# A nanobody against the helical face of a hemerythrin family protein

The binder covers a helical surface on a hemerythrin family protein from Hyphomicrobiales, where small alanine and threonine side chains lie among charged ones. All structures and binding effects here are model predictions, and experiments might show something different.

Target sequence, possibly one domain of the protein: MTVPPLEDLVLGLPEIDDDHAESIALWTAARDAGPAEFGTRLAAFVEHLAAHFAREETLMRRIAYKEIVHHRAEHARVVVEGRRFAAQAMGGRTMMARAWATDWVPDWYRRHVLMFDSEVARVAKAAGAA

Starting nanobody sequence: EVQLVESGGGLVQPGGSLRLSCAASGRTSSIFSVGWFRQAPGQEREFVALIIIKYRITDYSDSAKGRFTISRDNAKNTVYLQMNSLKPEDTGVYFCAAELLPGLGEYYWGQGTQVTVSS

Backbone model:
Amino acid sequence: MTVPPLEDLVLGLPEIDDDHAESIALWTAARDAGPAEFGTRLAAFVEHLAAHFAREETLMRRIAYKEIVHHRAEHARVVVEGRRFAAQAMGGRTMMARAWATDWVPDWYRRHVLMFDSEVARVAKAAGAA
Amino acid sequence: EVQLVESGGGLVQPGGSLRLSCAASGRTSSIFSVGWFRQAPGQEREFVALIIIKYRITDYSDSAKGRFTISRDNAKNTVYLQMNSLKPEDTGVYFCAAELLPGLGEYYWGQGTQVTVSS
């Protein structure tokens, strides 16, 4: 099964698509950051992600999306874990935080967009709720 | 383009305080981060403090932690560095720098303001 690059996962909902583009930019800045800057860039990515999830959850409530509880639960787990790694990185403990950011996050984010966000977008467009 | 103007430097006794200002003009809505750096005579420029504007994430050098606070006033497009418990080794020219893209330390620099802590 072929998984497209993150840049190609456009859902056709402008606010959500803009959030994904900013997520990619912030993640890239953290990935490429040297040791002195990694913690602050990772923290910025995680806080953007939390804000993005809040916007998605508002959309899900507006359209009465059936699986909102599961979707929100995954959002919460990722934000809690991300904040923990960002705090470790800001304190100088970067090895696990980099592994999370470079190895786990891209695969998770891609799956999340393909499996959950695209279904929410499809339902939202059918309901005219964009 | 972004232009930065520092102010608030001066002469102060050890233990004293100063507040530096970094006023930004131009494409200020595009600023990702603002940092403060300092350079003593004969030394390389060194990092002091950083604020990531949108998320208000701050970071400090070891020498600044506990004594300096970076903050901003959104209404005035101004970032401040409050410097308390100043020591002679804090003497130098203080520069602010802005980064427009979330990147790896490419900055637009101000001209600097002199801070002198006399023993």

Residues are numbered sequentially along each chain, not by an antibody scheme. At the start, the binder's CDR2 loop lies across target T40, A43, A44, E47 and H48, while CDR1 and CDR3 reach target L26 and R41. Each step makes replacements in the running best, initially the starting design, and is compared with it.

## The loops facing E22, R41 and H48

Step 1. Once K54R and L104I are adopted, the binder is predicted to bind the target more loosely. Binder K54 in CDR2 forms a salt bridge with target E22, while L104 in CDR3 has no steady contact. The variant cannot be placed reliably, so its contacts are unknown, and both replacements are dropped.

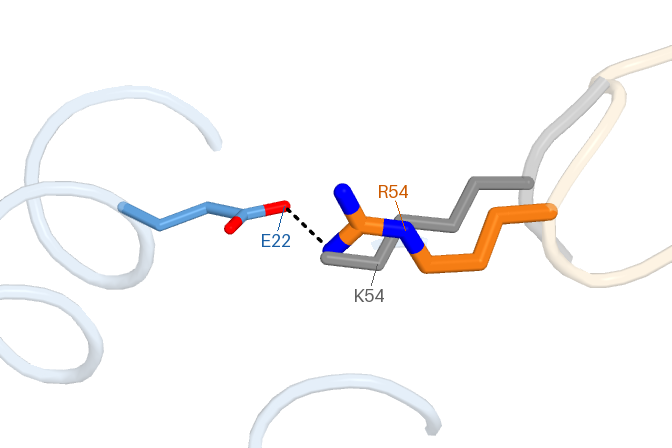
K54R near target E22, with the old side chain gray, the new one orange and the target's residues blue. These views use one predicted model apiece and draw its polar contacts as dashes; the text goes by what most predictions agree on, which may be fewer bonds.

Step 2. For the variant with K54R alone, the predicted strength of binding shrinks. Arginine keeps the positive charge that suits target E22, but is longer and ends in a broad, flat group. Again no dependable pose emerges, suggesting that charge alone is not enough in this design. Lysine stays.

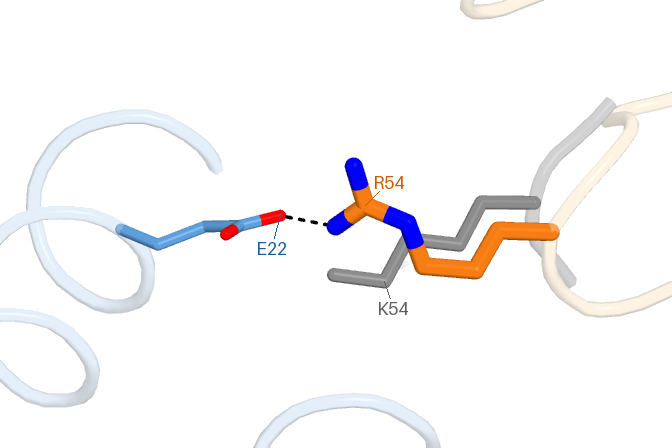
K54R beside target E22.

Step 3. Together, E99I and G103S seem to hurt predicted binding badly. In CDR3, binder E99 forms a salt bridge with target R41, and G103 only grazes A29 and R41. Isoleucine cannot pair with a charge, and serine may restrict a backbone that glycine leaves flexible. The pose becomes uncertain, either replacement could be responsible, and neither is kept.

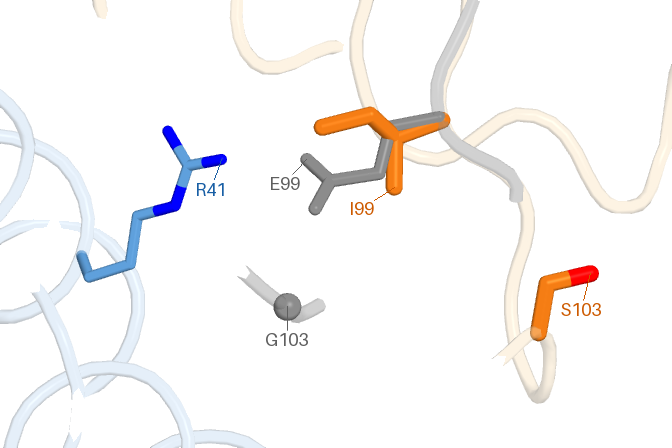
E99I and G103S near target R41, with the variant laid onto the earlier design's pose.

Step 4. Following Y55R, the binder is expected to bind far less tightly. Binder Y55 in CDR2 rests against target L26, A44, E47 and H48 and hydrogen-bonds to H48. Arginine might in principle pair with E47, but the variant finds no convincing placement. The broad aromatic ring probably fits here better than a flexible charged chain, and tyrosine remains.

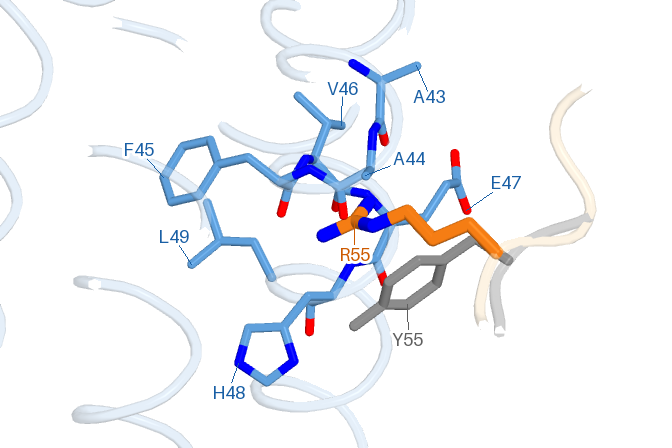
Y55R laid onto the earlier design's pose, with target residues A43 to L49.

## The end of CDR2 and the CDR3 loop

Step 5. Taken together, D59G and E106R appear to favor binding strongly in the prediction. Binder D59, at the end of CDR2, sits against target T40, which glycine only brushes. CDR3 position 106 has no steady contact before or after. Elsewhere, framework F47 gains contact with target A36 and E37, and binder L50 with R41, while binder F32 loses R41.

Removing the aspartate may let the framework settle closer, and shedding negative charge may ease the approach to target E37. Neither replacement is tested alone, so the credit belongs to the pair, and both enter the running best.

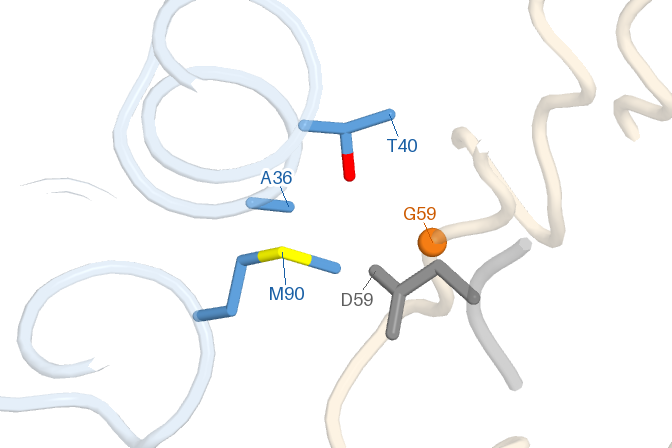
D59G with target A36, T40 and M90.

Step 6. The binder bearing G103F is predicted to engage the target about as tightly as the running best does. Binder G103 lightly touches target A25, T28 and A29, whereas phenylalanine finds no steady partner. CDR3 trades contacts: L101 meets target E22 and L104 meets A25 and L26, while P102 leaves L26. The exchange brings no evident advantage, and glycine is retained.

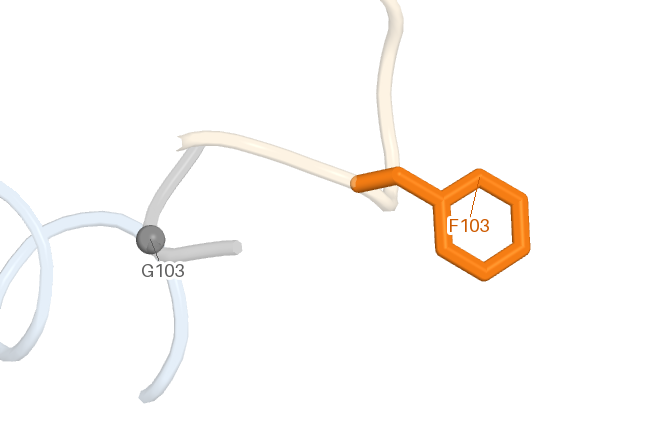
G103F with the old binder laid onto the new pose and no target residue close enough to be drawn.

Step 7. Once S33N and Y107F are adopted, the modelled binder holds the target far more loosely. Binder S33 in CDR1 grazes target R41, but asparagine makes no lasting contact. Binder Y107 in CDR3 hydrogen-bonds to R41, while phenylalanine, lacking the hydroxyl, only skims it. Binder L50 also loses R41. The losses cluster around this arginine but cannot be assigned to either replacement, and the pair is discarded.

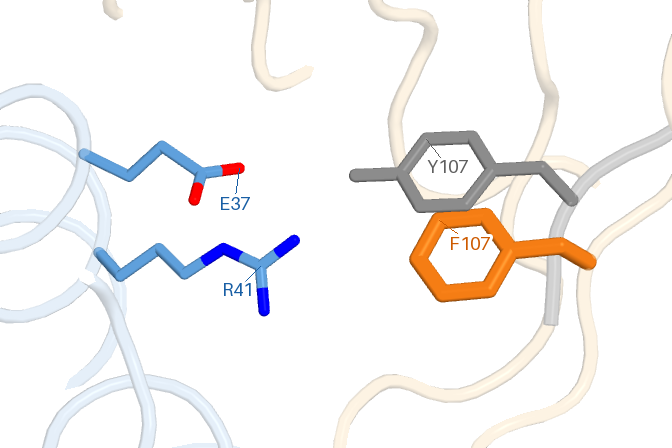
Y107F with target E37 and R41.

Step 8. For the variant with K54R and T58S, the computed strength of binding grows. Binder R54 preserves the salt bridge with target E22, and S58 in CDR2 brushes T40 and M90 just as threonine does. These unchanged contacts do not explain the gain. Since K54R is unfavorable in the starting design, the difference may come from T58S or from the replacements adopted in step 5. Both K54R and T58S are carried forward.

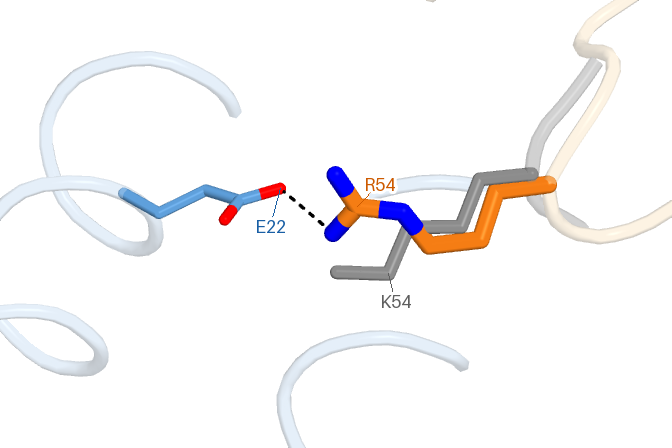
K54R and target E22.

Step 9. Y107N seems not to matter for predicted binding. The shorter asparagine gives up the binder's hydrogen bond from position 107 to target R41 and makes no steady contact instead. That bond therefore looks dispensable, and its loss alone is unlikely to explain step 7. The running best is unchanged.

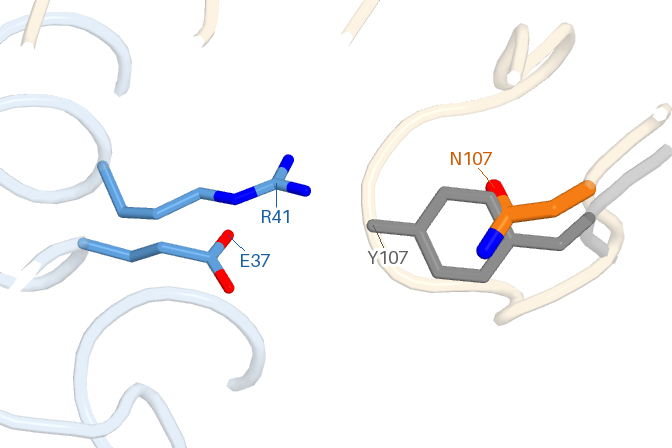
Y107N with target E37 and R41.

## CDR1, CDR2 and the stretch from T40 to H48

Step 10. Following Y55P and G59M, the binder is expected to bind far less tightly. Binder Y55 now lies against target A44, E47 and H48, and G59 just reaches T40. Proline removes the aromatic surface and constrains the loop, while methionine adds bulk where there may be little room. Without a trustworthy pose these explanations remain guesses, and both replacements are dropped.

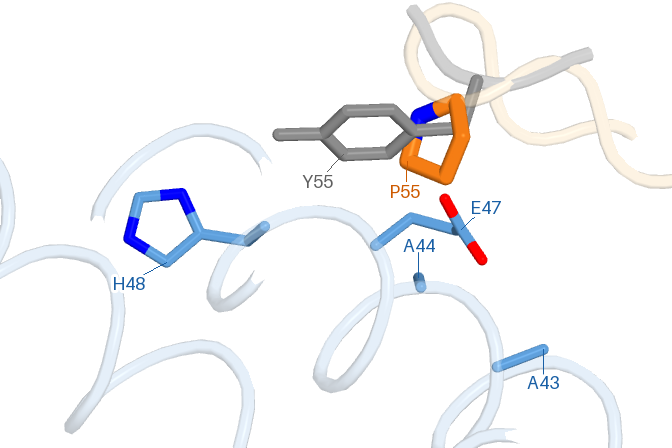
Y55P laid onto the earlier design's pose, with target A43, A44, E47 and H48.

Step 11. Taken on its own, Y55R appears to strongly disfavor predicted binding. The binder gives up the ring that covers target A44, E47 and H48, and again cannot be placed with confidence. The same result in two backgrounds suggests that a possible charge pair with E47 is a poor substitute for that packing. Tyrosine stays.

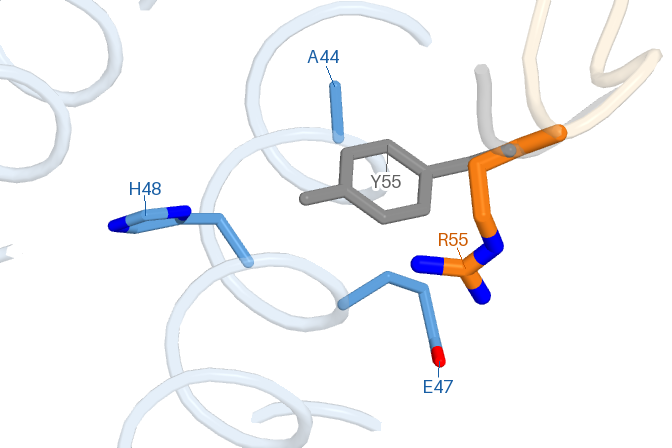
Y55R laid onto the earlier design's pose, with target A44, E47 and H48.

Step 12. The binder bearing F32L and I57V is predicted to engage the target far less tightly than the running best does. In CDR1, leucine keeps the contact that F32 makes with target L26. In CDR2, I57 spans target T40, A43, A44 and M90, but valine reaches only T40 and A43.

Binder L50 and I52 also lose T40, and Y107 loses its hydrogen bond to R41, although Y55 gains one to E22. The smaller side chains seem to loosen the surrounding packing. Their separate effects are unknown, and neither is kept.

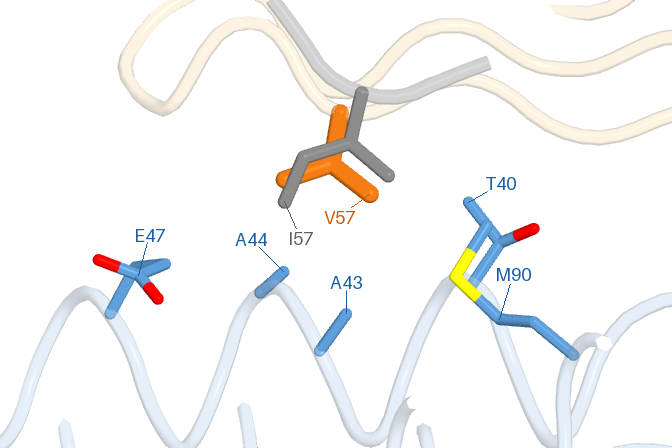
I57V with target T40, A43, A44, E47 and M90.

Step 13. Once I52W and Y55V are adopted, predicted binding becomes much looser. Binder I52 in CDR2 fits against target T40 and A44, where tryptophan may be too large. Valine at 55 probably cannot cover A44, E47 and H48 as tyrosine does. No reliable pose is available to check either idea, and the pair is set aside.

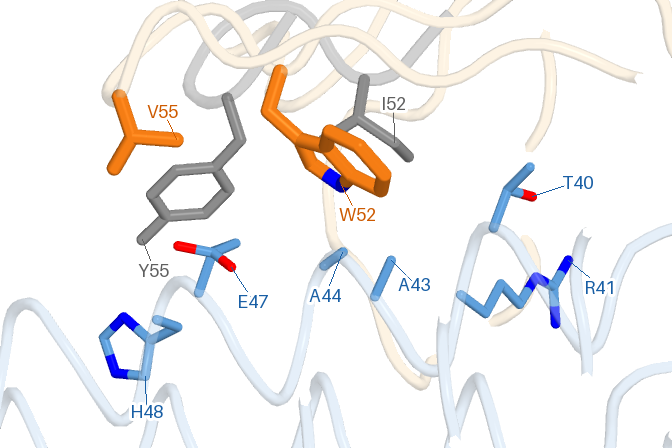
I52W and Y55V with target T40, R41, A43, A44, E47 and H48.

Step 14. For the variant with Y55F and G59N, the computed strength of binding shrinks sharply, and the running best stands. Phenylalanine retains the ring that faces target A44, E47 and H48 but lacks the hydroxyl, while asparagine puts a side chain back beside T40. The pose is unresolved, and with both positions changed this does not establish that the hydroxyl is required.

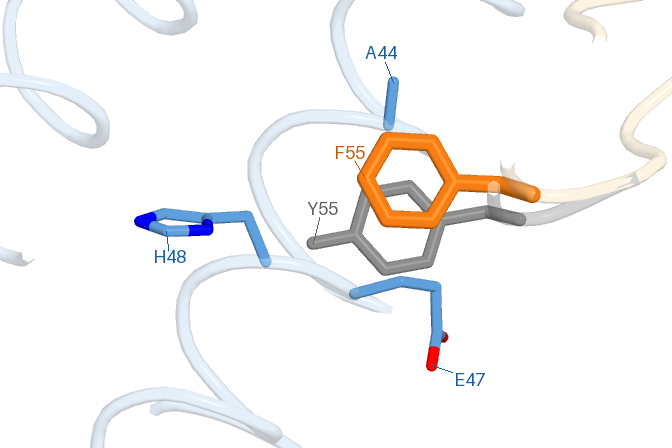
Y55F with target A44, E47 and H48.

Step 15. S33W with S58H seems to hurt predicted binding severely. Both binder serines make only glancing contact, S33 with target R41 and S58 with T40 and M90. A light contact need not mean spare room, and either ring could crowd the interface or the binder's own loops. The variant has no credible placement, and both serines stay.

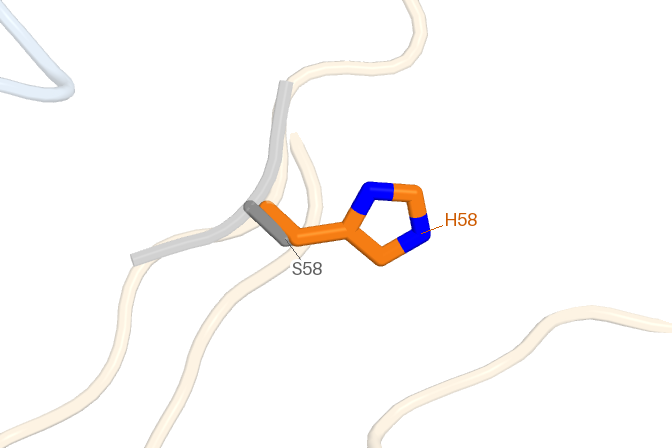
S58H, with no target residue close enough to be drawn.

Step 16. Following L50N, the binder is expected to bind less tightly. Binder L50 in CDR2 presses against target T40 and R41. Asparagine instead hydrogen-bonds to T40, and nearby binder I52 loses its T40 contact. The new bond apparently does not repay the lost nonpolar packing, so leucine is retained.

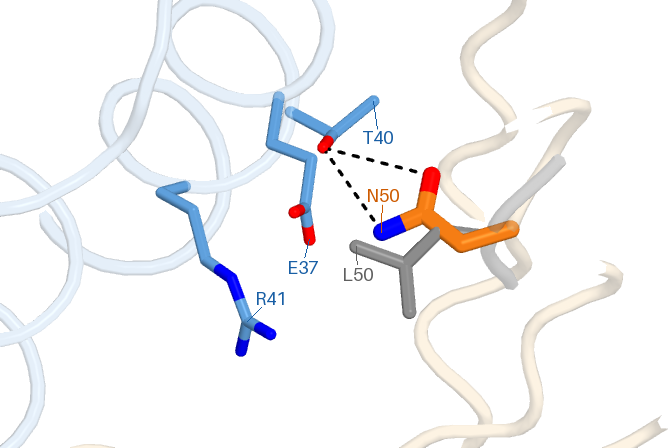
L50N with target E37, T40 and R41.

## The R41 flank and the surface around L26

Step 17. Taken on its own, Y107K appears to favor binding in the prediction, and it joins the running best. The hydrogen bond to target R41 gives way to a positive charge close to that arginine, normally an unfavorable arrangement. Meanwhile, binder L101 gains contact with target E22 and L104 with A25 and L26, as P102 leaves L26.

The same exchange brings no gain in step 6, so the contacts do not fully explain this result. Attraction to nearby target E37 might help, although no salt bridge with it is seen.

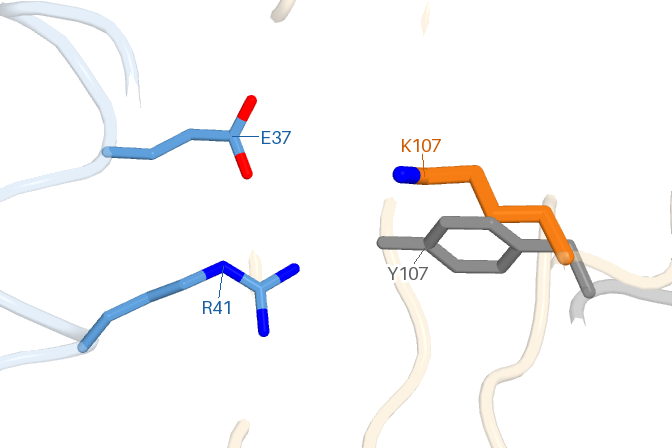
Y107K with target E37 and R41.

Step 18. The binder bearing Y55K and L104I is predicted to engage the target far less tightly than the running best does. Binder Y55 covers target A44, E47 and H48 and hydrogen-bonds to H48, while L104 now rests on A25, L26 and A29. Lysine removes the ring, and isoleucine branches closer to the backbone than leucine, so both patches may suffer. The pose is uncertain, and neither replacement is kept.

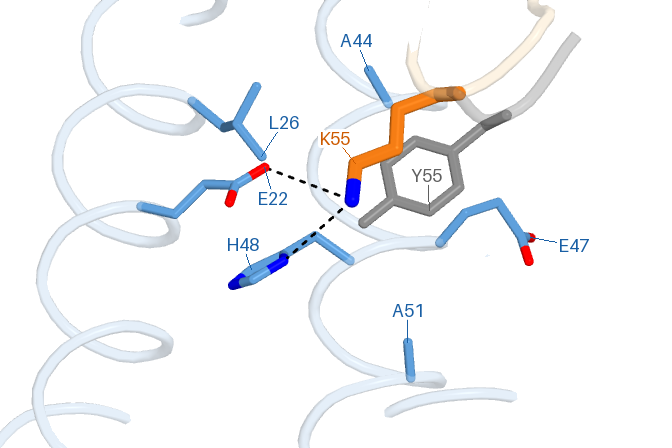
Y55K with target E22, L26, A44, E47, H48 and A51.

## The interface as a whole

The best design overall comes from step 17 and carries K54R, T58S, D59G, E106R and Y107K. It is predicted to bind far better than the starting nanobody, with a confidently modelled interface.

Final sequence: EVQLVESGGGLVQPGGSLRLSCAASGRTSSIFSVGWFRQAPGQEREFVALIIIRYRISGYSDSAKGRFTISRDNAKNTVYLQMNSLKPEDTGVYFCAAELLPGLGRKYWGQGTQVTVSS

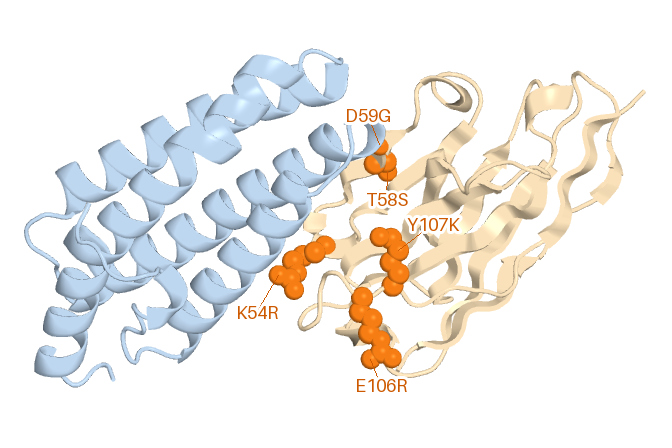
The whole final complex, with the target pale blue, the binder pale orange and the side chains that differ from the start as orange spheres.

The predictions favor close nonpolar packing from CDR2: binder L50 against target T40 and R41, I52 against T40 and A44, and I57 against A43, A44 and M90. They also favor tyrosine at 55 over target A44, E47 and H48. Every variant lacking it fares far worse, though only arginine is tested alone.

Around this core, the favored design places hydrophobic side chains at binder F47 against target A36 and E37, F32 against L26, L101 against E22, and L104 against A25, L26 and A29. Salt bridges join a positive residue at binder 54 to target E22, and binder E99 to target R41. Whether lysine or arginine suits 54 appears to depend on the surrounding sequence. Lysine is favored at 107, where a hydrogen bond to R41 seems unnecessary.

The predictions argue against a polar residue at binder 50 and arginine at 55. On the weaker evidence of paired replacements, they favor small residues at 33, 58 and 59, and caution against enlarging I52, shrinking F32 and I57, or removing the charge of E99.